Substitutions in a minibinder against diadenosine tetraphosphate hydrolase

The starting design is a 71-residue minibinder that rests its second and third helices against the target, diadenosine tetraphosphate hydrolase. All structures and binding effects here are inferred by computation, not observed.

Target sequence: MPEKILFPNEKIIITEFFDVHQDWMMPISGFFIIKPLRKIRSVTELNDDEAIDFINLIRKVRLGMKDILGIETVYLFQSEDSRHGFHLWMFPRHQWMEQFGRKIESVKPIMNYAKKNMANEETFQQVREAVAKTRDYLENFQL

Starting design: HNFKMPVTTDESEQIAALLDLADQFDEAAKTSNESNSYWLRNVAAYLRLVAGSGDSDLIEDTAWYMLDILD

On binder helix 2, S35 hydrogen-bonds to the target backbone from K115 to A119, and W39 lies against target M25. Helix 3 covers target W24, M25, R83 and H84 and pairs acidic side chains with target K35 and K39. Each design is compared with its parent, the best so far, and its substitutions carry forward only if it becomes the new parent.

1. What happens with S to R at position 35 and N to Q at position 42? The serine bonds to target K115 through A119, and the asparagine contacts target I5 and L6. Result: Predicted affinity falls sharply. R35 finds no stable partner, and Q42 only grazes target L6. Arginine is probably too long for the serine's niche, though either substitution may contribute.

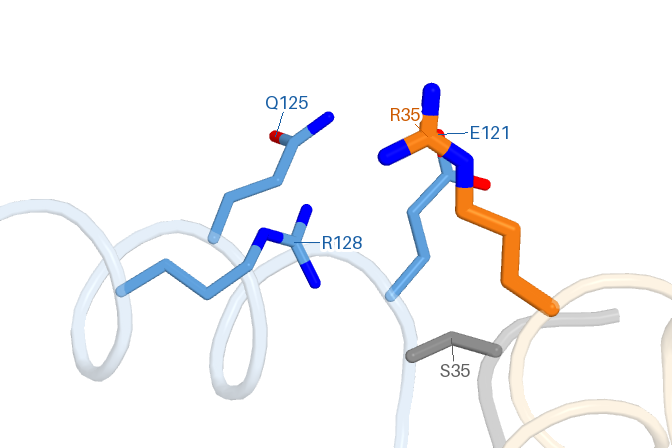
S to R at position 35 near target E121, Q125 and R128, with the parent overlaid on the new pose (old side chain gray, new orange, target residues blue). Each close-up shows one of several predicted models, with close polar atoms joined by dashes; a bond that most other predictions lack is treated as absent in the text.

2. How does the binder respond to W to R at position 39 and Y to R at position 65? Both rings lie on target M25, and the tyrosine also meets target D23, W24 and H84. Result: The design underperforms badly in silico. It cannot be placed reliably on the target, perhaps because a hydrophobic patch loses both rings at once.

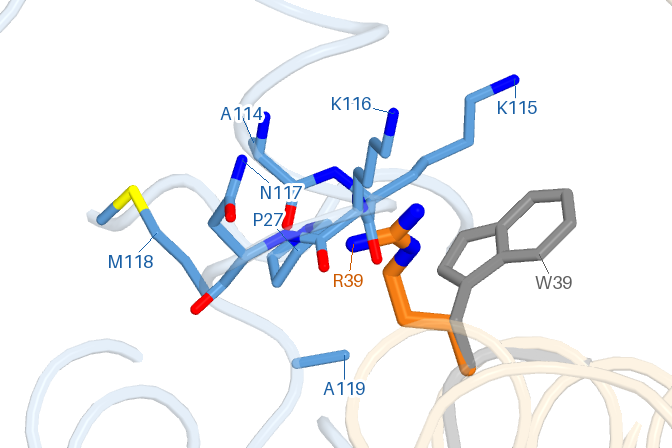
W to R at position 39, overlaid on the parent's pose near target P27 and A114 to A119.

3. What about E to Y at position 60 with D to L at position 68? The glutamate forms a salt bridge with target K39, and the aspartate hydrogen-bonds to target R83 and H84. Result: The pair is predicted to diminish binding. Y60 hardly reaches the target, and L68 makes no lasting contact. Lost polar anchoring along helix 3 is the likely cost.

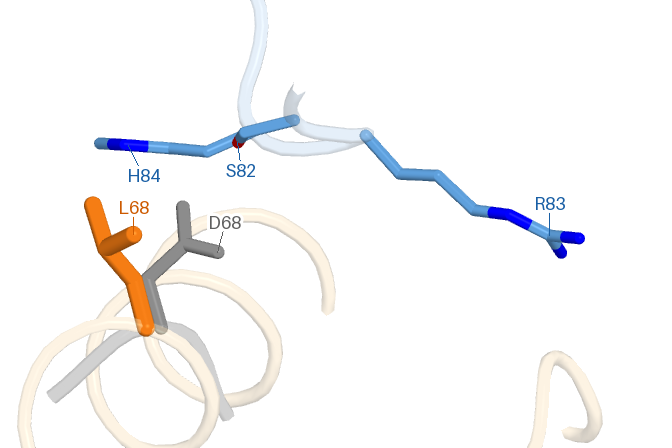
D to L at position 68 with target S82, R83 and H84.

4. What follows from N to E at position 36 and W to Y at position 64? The asparagine brushes target K115 and K116, while the tryptophan rests on target R83 and H84. Result: Predicted affinity rises, and this design becomes the parent. Both new residues keep the same neighbours, so contacts do not explain the gain. Longer-range attraction between E36 and the target lysines is one possibility.

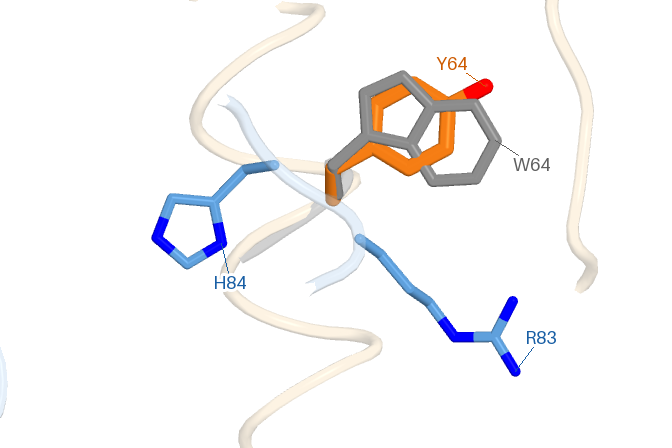
W to Y at position 64 with target R83 and H84.

5. How do V to Y at position 7 and S to D at position 35 fare? The loop valine skims target R83, and the serine holds the target's K115 to A119 backbone. Result: They underperform in silico. Y7 settles against target R83, but D35 exchanges the backbone bonds for a hydrogen bond to target N120. A carboxylate cannot donate hydrogen bonds as a hydroxyl does, which may matter here.

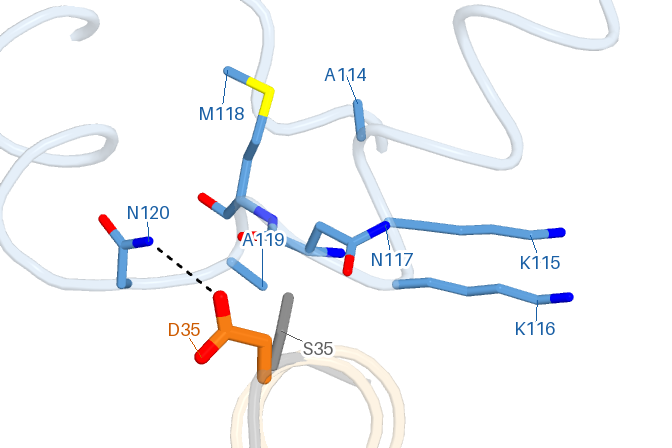
S to D at position 35 with target A114 to N120.

6. What comes of N to V at position 33 and R to D at position 41? The loop asparagine bonds to the backbone of target K116, while the arginine has no regular target partner. Result: Predicted affinity falls. V33 only brushes target K116, and D41 stays unengaged. The missing hydrogen bond may be responsible, as may aspartate's weak tendency to form helices.

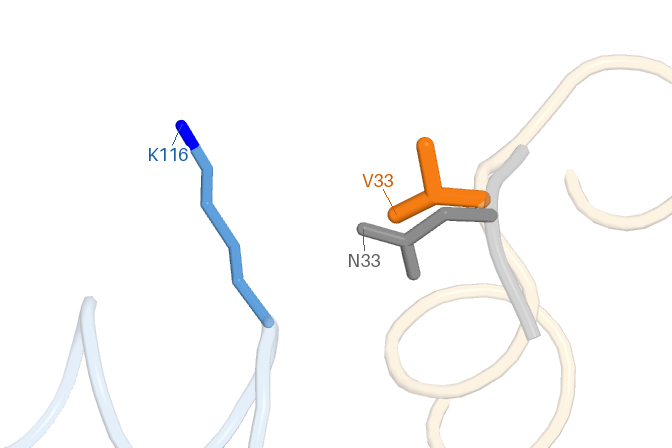
N to V at position 33 with target K116.

7. What is the effect of E to Q at position 60 and Y to P at position 65? The glutamate pairs with target K39, and the tyrosine contacts target D23, W24, M25 and H84. Result: These substitutions are predicted to diminish binding. Q60 hydrogen-bonds to target K39, while P65 retains only target H84. Proline probably leaves the hydrophobic patch less covered and may distort helix 3.

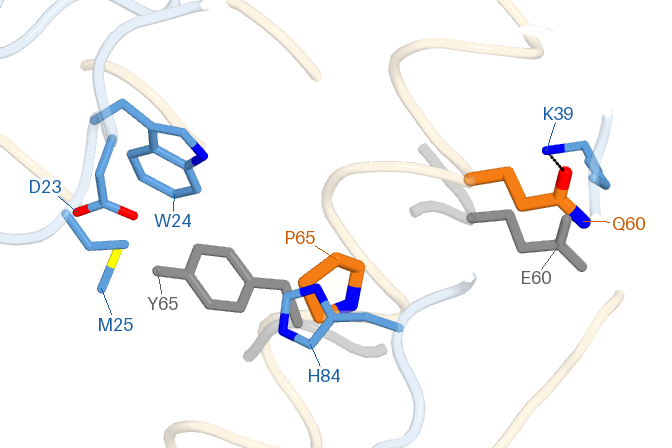
Y to P at position 65 and E to Q at position 60 with target D23, W24, M25, K39 and H84.

8. What about N to D at position 42 with Y to E at position 46? The asparagine meets target I5 and L6, and the tyrosine contacts target F7, N9 and W24. Result: The design underperforms in silico. D42 keeps only target I5, although E46 bonds to the target's I5 and L6 backbone. Added negative charge may be unwelcome near target E10.

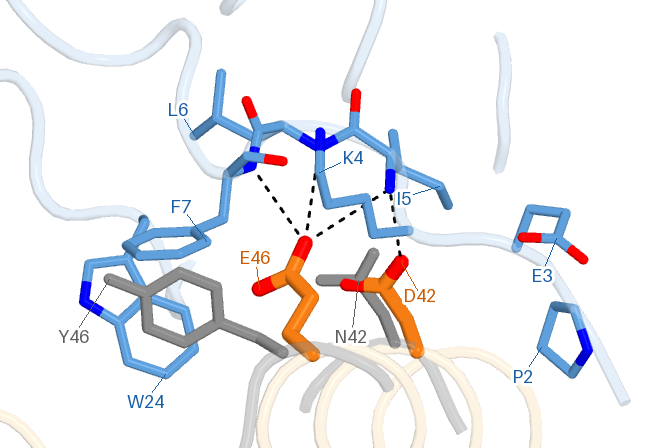
Y to E at position 46 and N to D at position 42 with target P2 to F7 and W24.

9. What happens with W to D at position 39 and Y to N at position 65? The tryptophan lies against target M25 and K115, and the tyrosine covers target W24, M25 and H84. Result: Predicted affinity falls steeply. No dependable binding arrangement emerges. Short polar side chains presumably cannot replace the broad surface of the two rings.

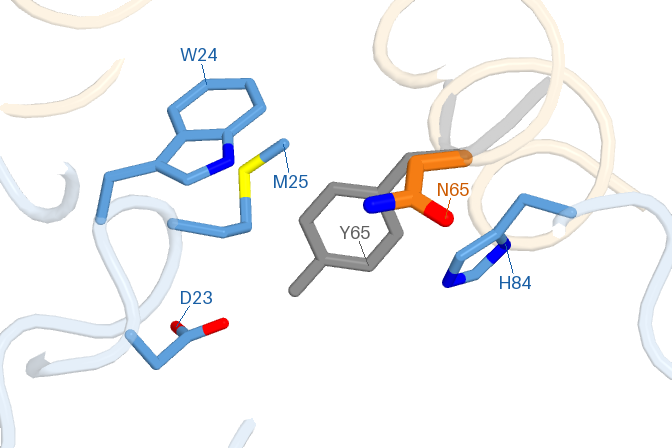
Y to N at position 65, overlaid on the parent's pose near target D23, W24, M25 and H84.

10. How do S to Q at position 35 and Y to W at position 46 compare with the parent? The serine bonds along target K115 to A119, and the tyrosine meets target F7, N9 and W24. Result: They are predicted to diminish binding. Q35 bonds to target N117 through N120 but releases K115 and K116, and W46 keeps only target W24. Both replacements may be too bulky.

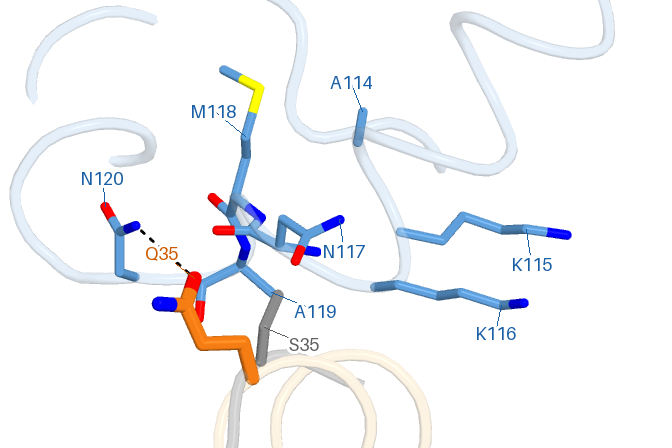
S to Q at position 35 with target A114 to N120.

11. What follows from Y to I at position 38 and Y to R at position 46? The first tyrosine lies along target A119 to E121, and the second contacts target F7, N9 and W24. Result: The design outperforms the parent in silico and replaces it. I38 nestles against target A119 and F124, while R46 touches target I5 and W24 and forms a salt bridge with target E10. Hydrophobic fit and charge pairing could both contribute.

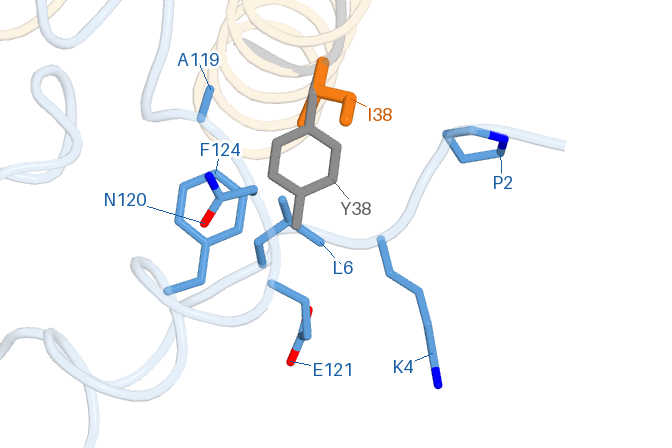
Y to I at position 38 with target A119, N120, E121 and F124.

12. What does I to F at position 38 do alone? The isoleucine sits against target A119 and F124. Result: Predicted affinity is essentially unchanged. F38 keeps both partners and adds target N120, suggesting that this surface accepts either a branched or an aromatic hydrophobic group.

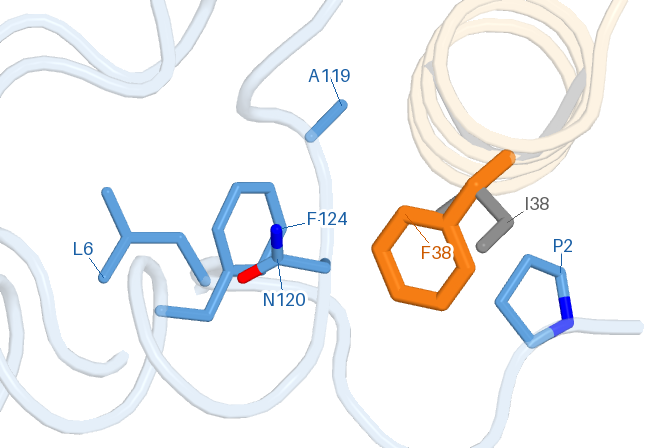
I to F at position 38 with target A119, N120 and F124.

13. What about D to Q at position 57 with M to L at position 66? The aspartate pairs with target K39, and the methionine touches target M25. Result: The design roughly matches the parent in silico. Q57 gives up the salt bridge, while L66 contacts target W24 and M25. The bridge may be dispensable because binder E60 pairs with the same lysine.

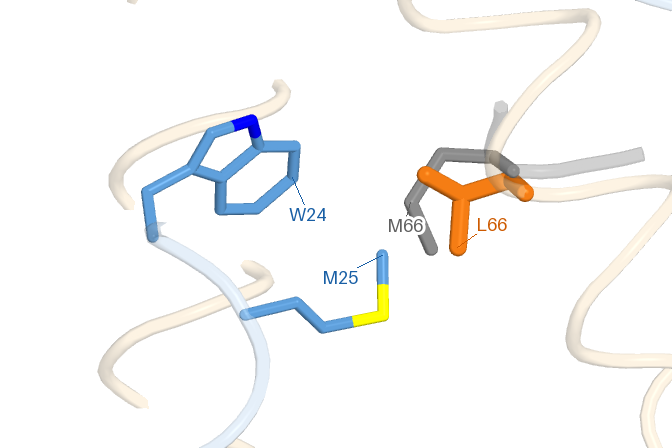
M to L at position 66 with target W24 and M25.

14. How does Y to K at position 65 fare? The tyrosine hydrogen-bonds to target D23 and lies across target W24, M25 and H84. Result: This substitution is predicted to boost binding and joins the parent. K65 preserves that packing and forms a salt bridge with target D23. Its hydrocarbon stem apparently stands in for the ring while its tip complements the acid.

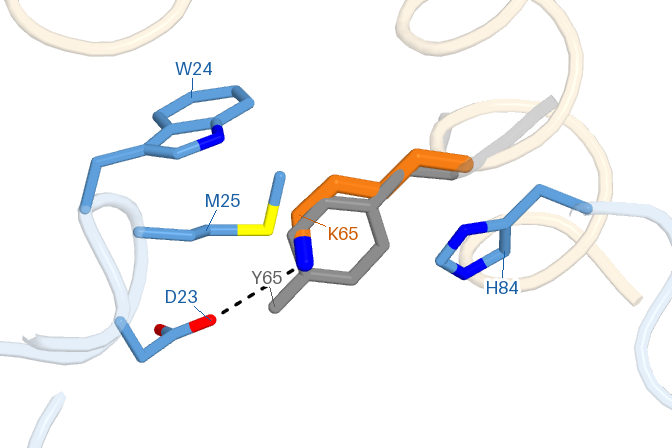
Y to K at position 65 with target D23, W24, M25 and H84.

15. What comes of W to H at position 39 and M to Y at position 66? The tryptophan contacts target M25, M26 and K115, and the methionine also touches target M25. Result: Predicted affinity falls a long way. H39 keeps the backbone bond to target M25 but loses packing against both target methionines. Y66 meets target W24 and M25 as binder V43 and K65 lose contacts there. The smaller ring, crowding by tyrosine, or both may be responsible.

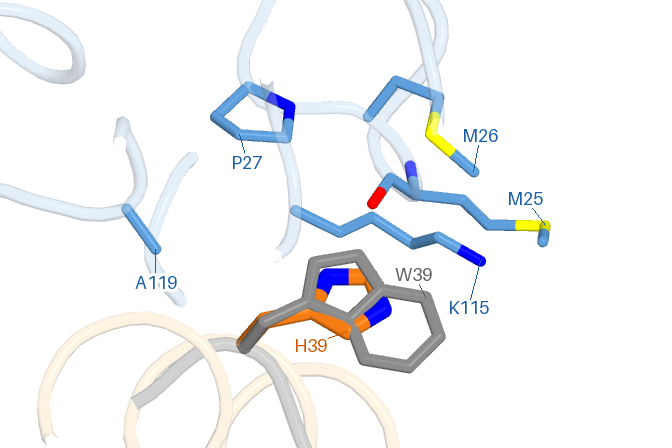
W to H at position 39 with target M25, M26, P27, K115 and A119.

16. What is the effect of D to T at position 61 and D to F at position 71? These aspartates form salt bridges with target K35 and R83, respectively. Result: Predicted affinity holds about level. T61 leans on target H84, and F71 has no settled contact. Both bridges seem to contribute little, as is common for solvent-exposed pairs.

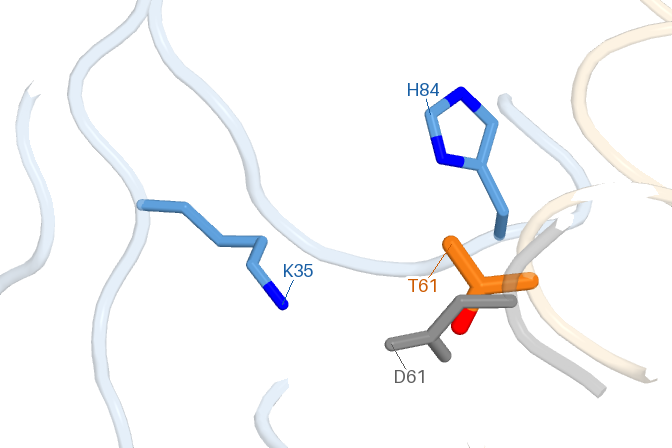
D to T at position 61 with target K35 and H84.

17. What does Y to N at position 64 do? The tyrosine rests on target R83 and H84. Result: The design performs much like its parent in silico. N64 touches the same residues, so a ring appears unnecessary here.

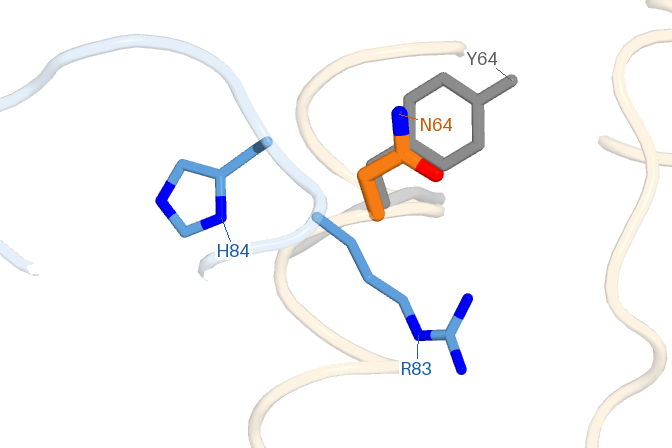
Y to N at position 64 with target R83 and H84.

18. What happens with Y to E at position 64 and D to K at position 68? The tyrosine contacts target R83 and H84, and the aspartate hydrogen-bonds to target S82 and R83. Result: Predicted binding scarcely shifts. E64 adds a salt bridge with target K39 and K68 bonds to target S79, while binder D57 and D71 lose their bridges. Gains and losses plausibly cancel.

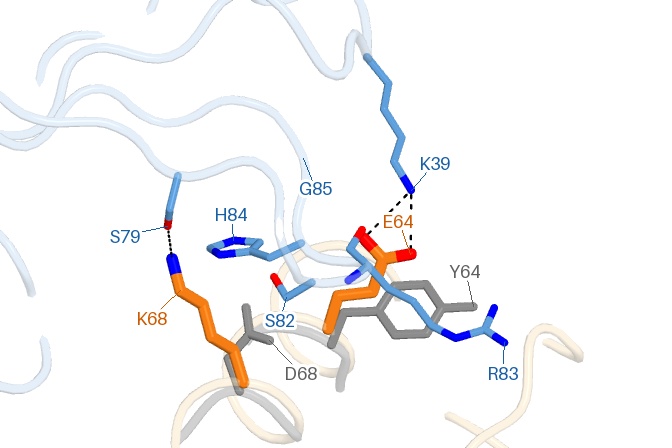
D to K at position 68 and Y to E at position 64 with target K39, S79 and S82 to G85.

19. How does D to E at position 61 fare? The aspartate pairs with target K35. Result: Predicted affinity stays about the same. E61 keeps the salt bridge, probably because the flexible lysine accommodates the extra length.

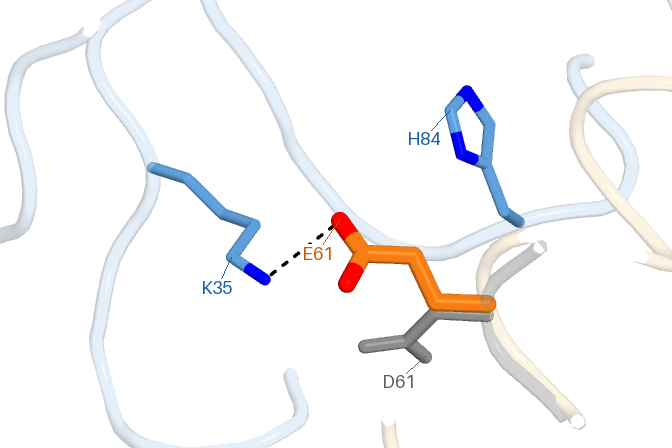
D to E at position 61 with target K35 and H84.

The best overall is design 14, which far outperforms the start in silico. It carries N to E at position 36, Y to I at position 38, Y to R at position 46, W to Y at position 64 and Y to K at position 65.

Final design: HNFKMPVTTDESEQIAALLDLADQFDEAAKTSNESESIWLRNVAARLRLVAGSGDSDLIEDTAYKMLDILD

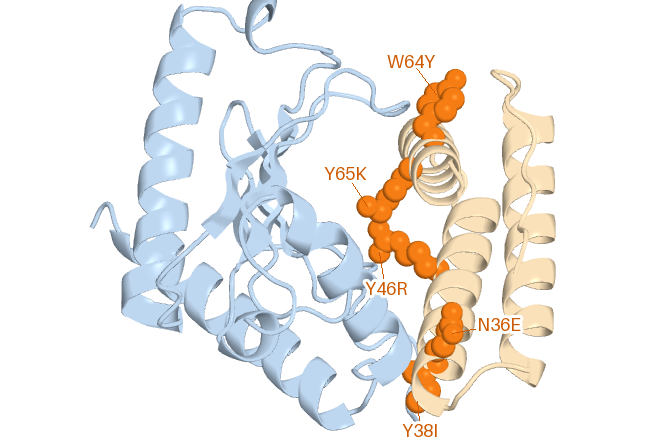
The final complex, with the target pale blue, the binder pale orange and side chains that differ from the start as orange spheres.

What does this target want from a binder? The predictions favor a small hydroxyl side chain at position 35, bonded to the target's K115 to A119 backbone, and tryptophan at position 39 against target M25. Every design replacing either underperforms in silico, although each also carries a second substitution. Positions 38 and 66 suit hydrophobic residues: isoleucine or phenylalanine at the first, methionine or leucine at the second.

The predictions also favor long, positive side chains that lie on target W24 while reaching an acid. Lysine at position 65, paired with target D23, is the clearest case, while arginine at position 46, paired with target E10, shares its credit with I38. Positions 57, 61, 64 and 71 are tolerant, and position 68 seems to need hydrogen bonding more than a particular charge. The choices to avoid appear to be larger residues at 35, smaller or charged ones at 39, acids together at 42 and 46, and proline within helix 3.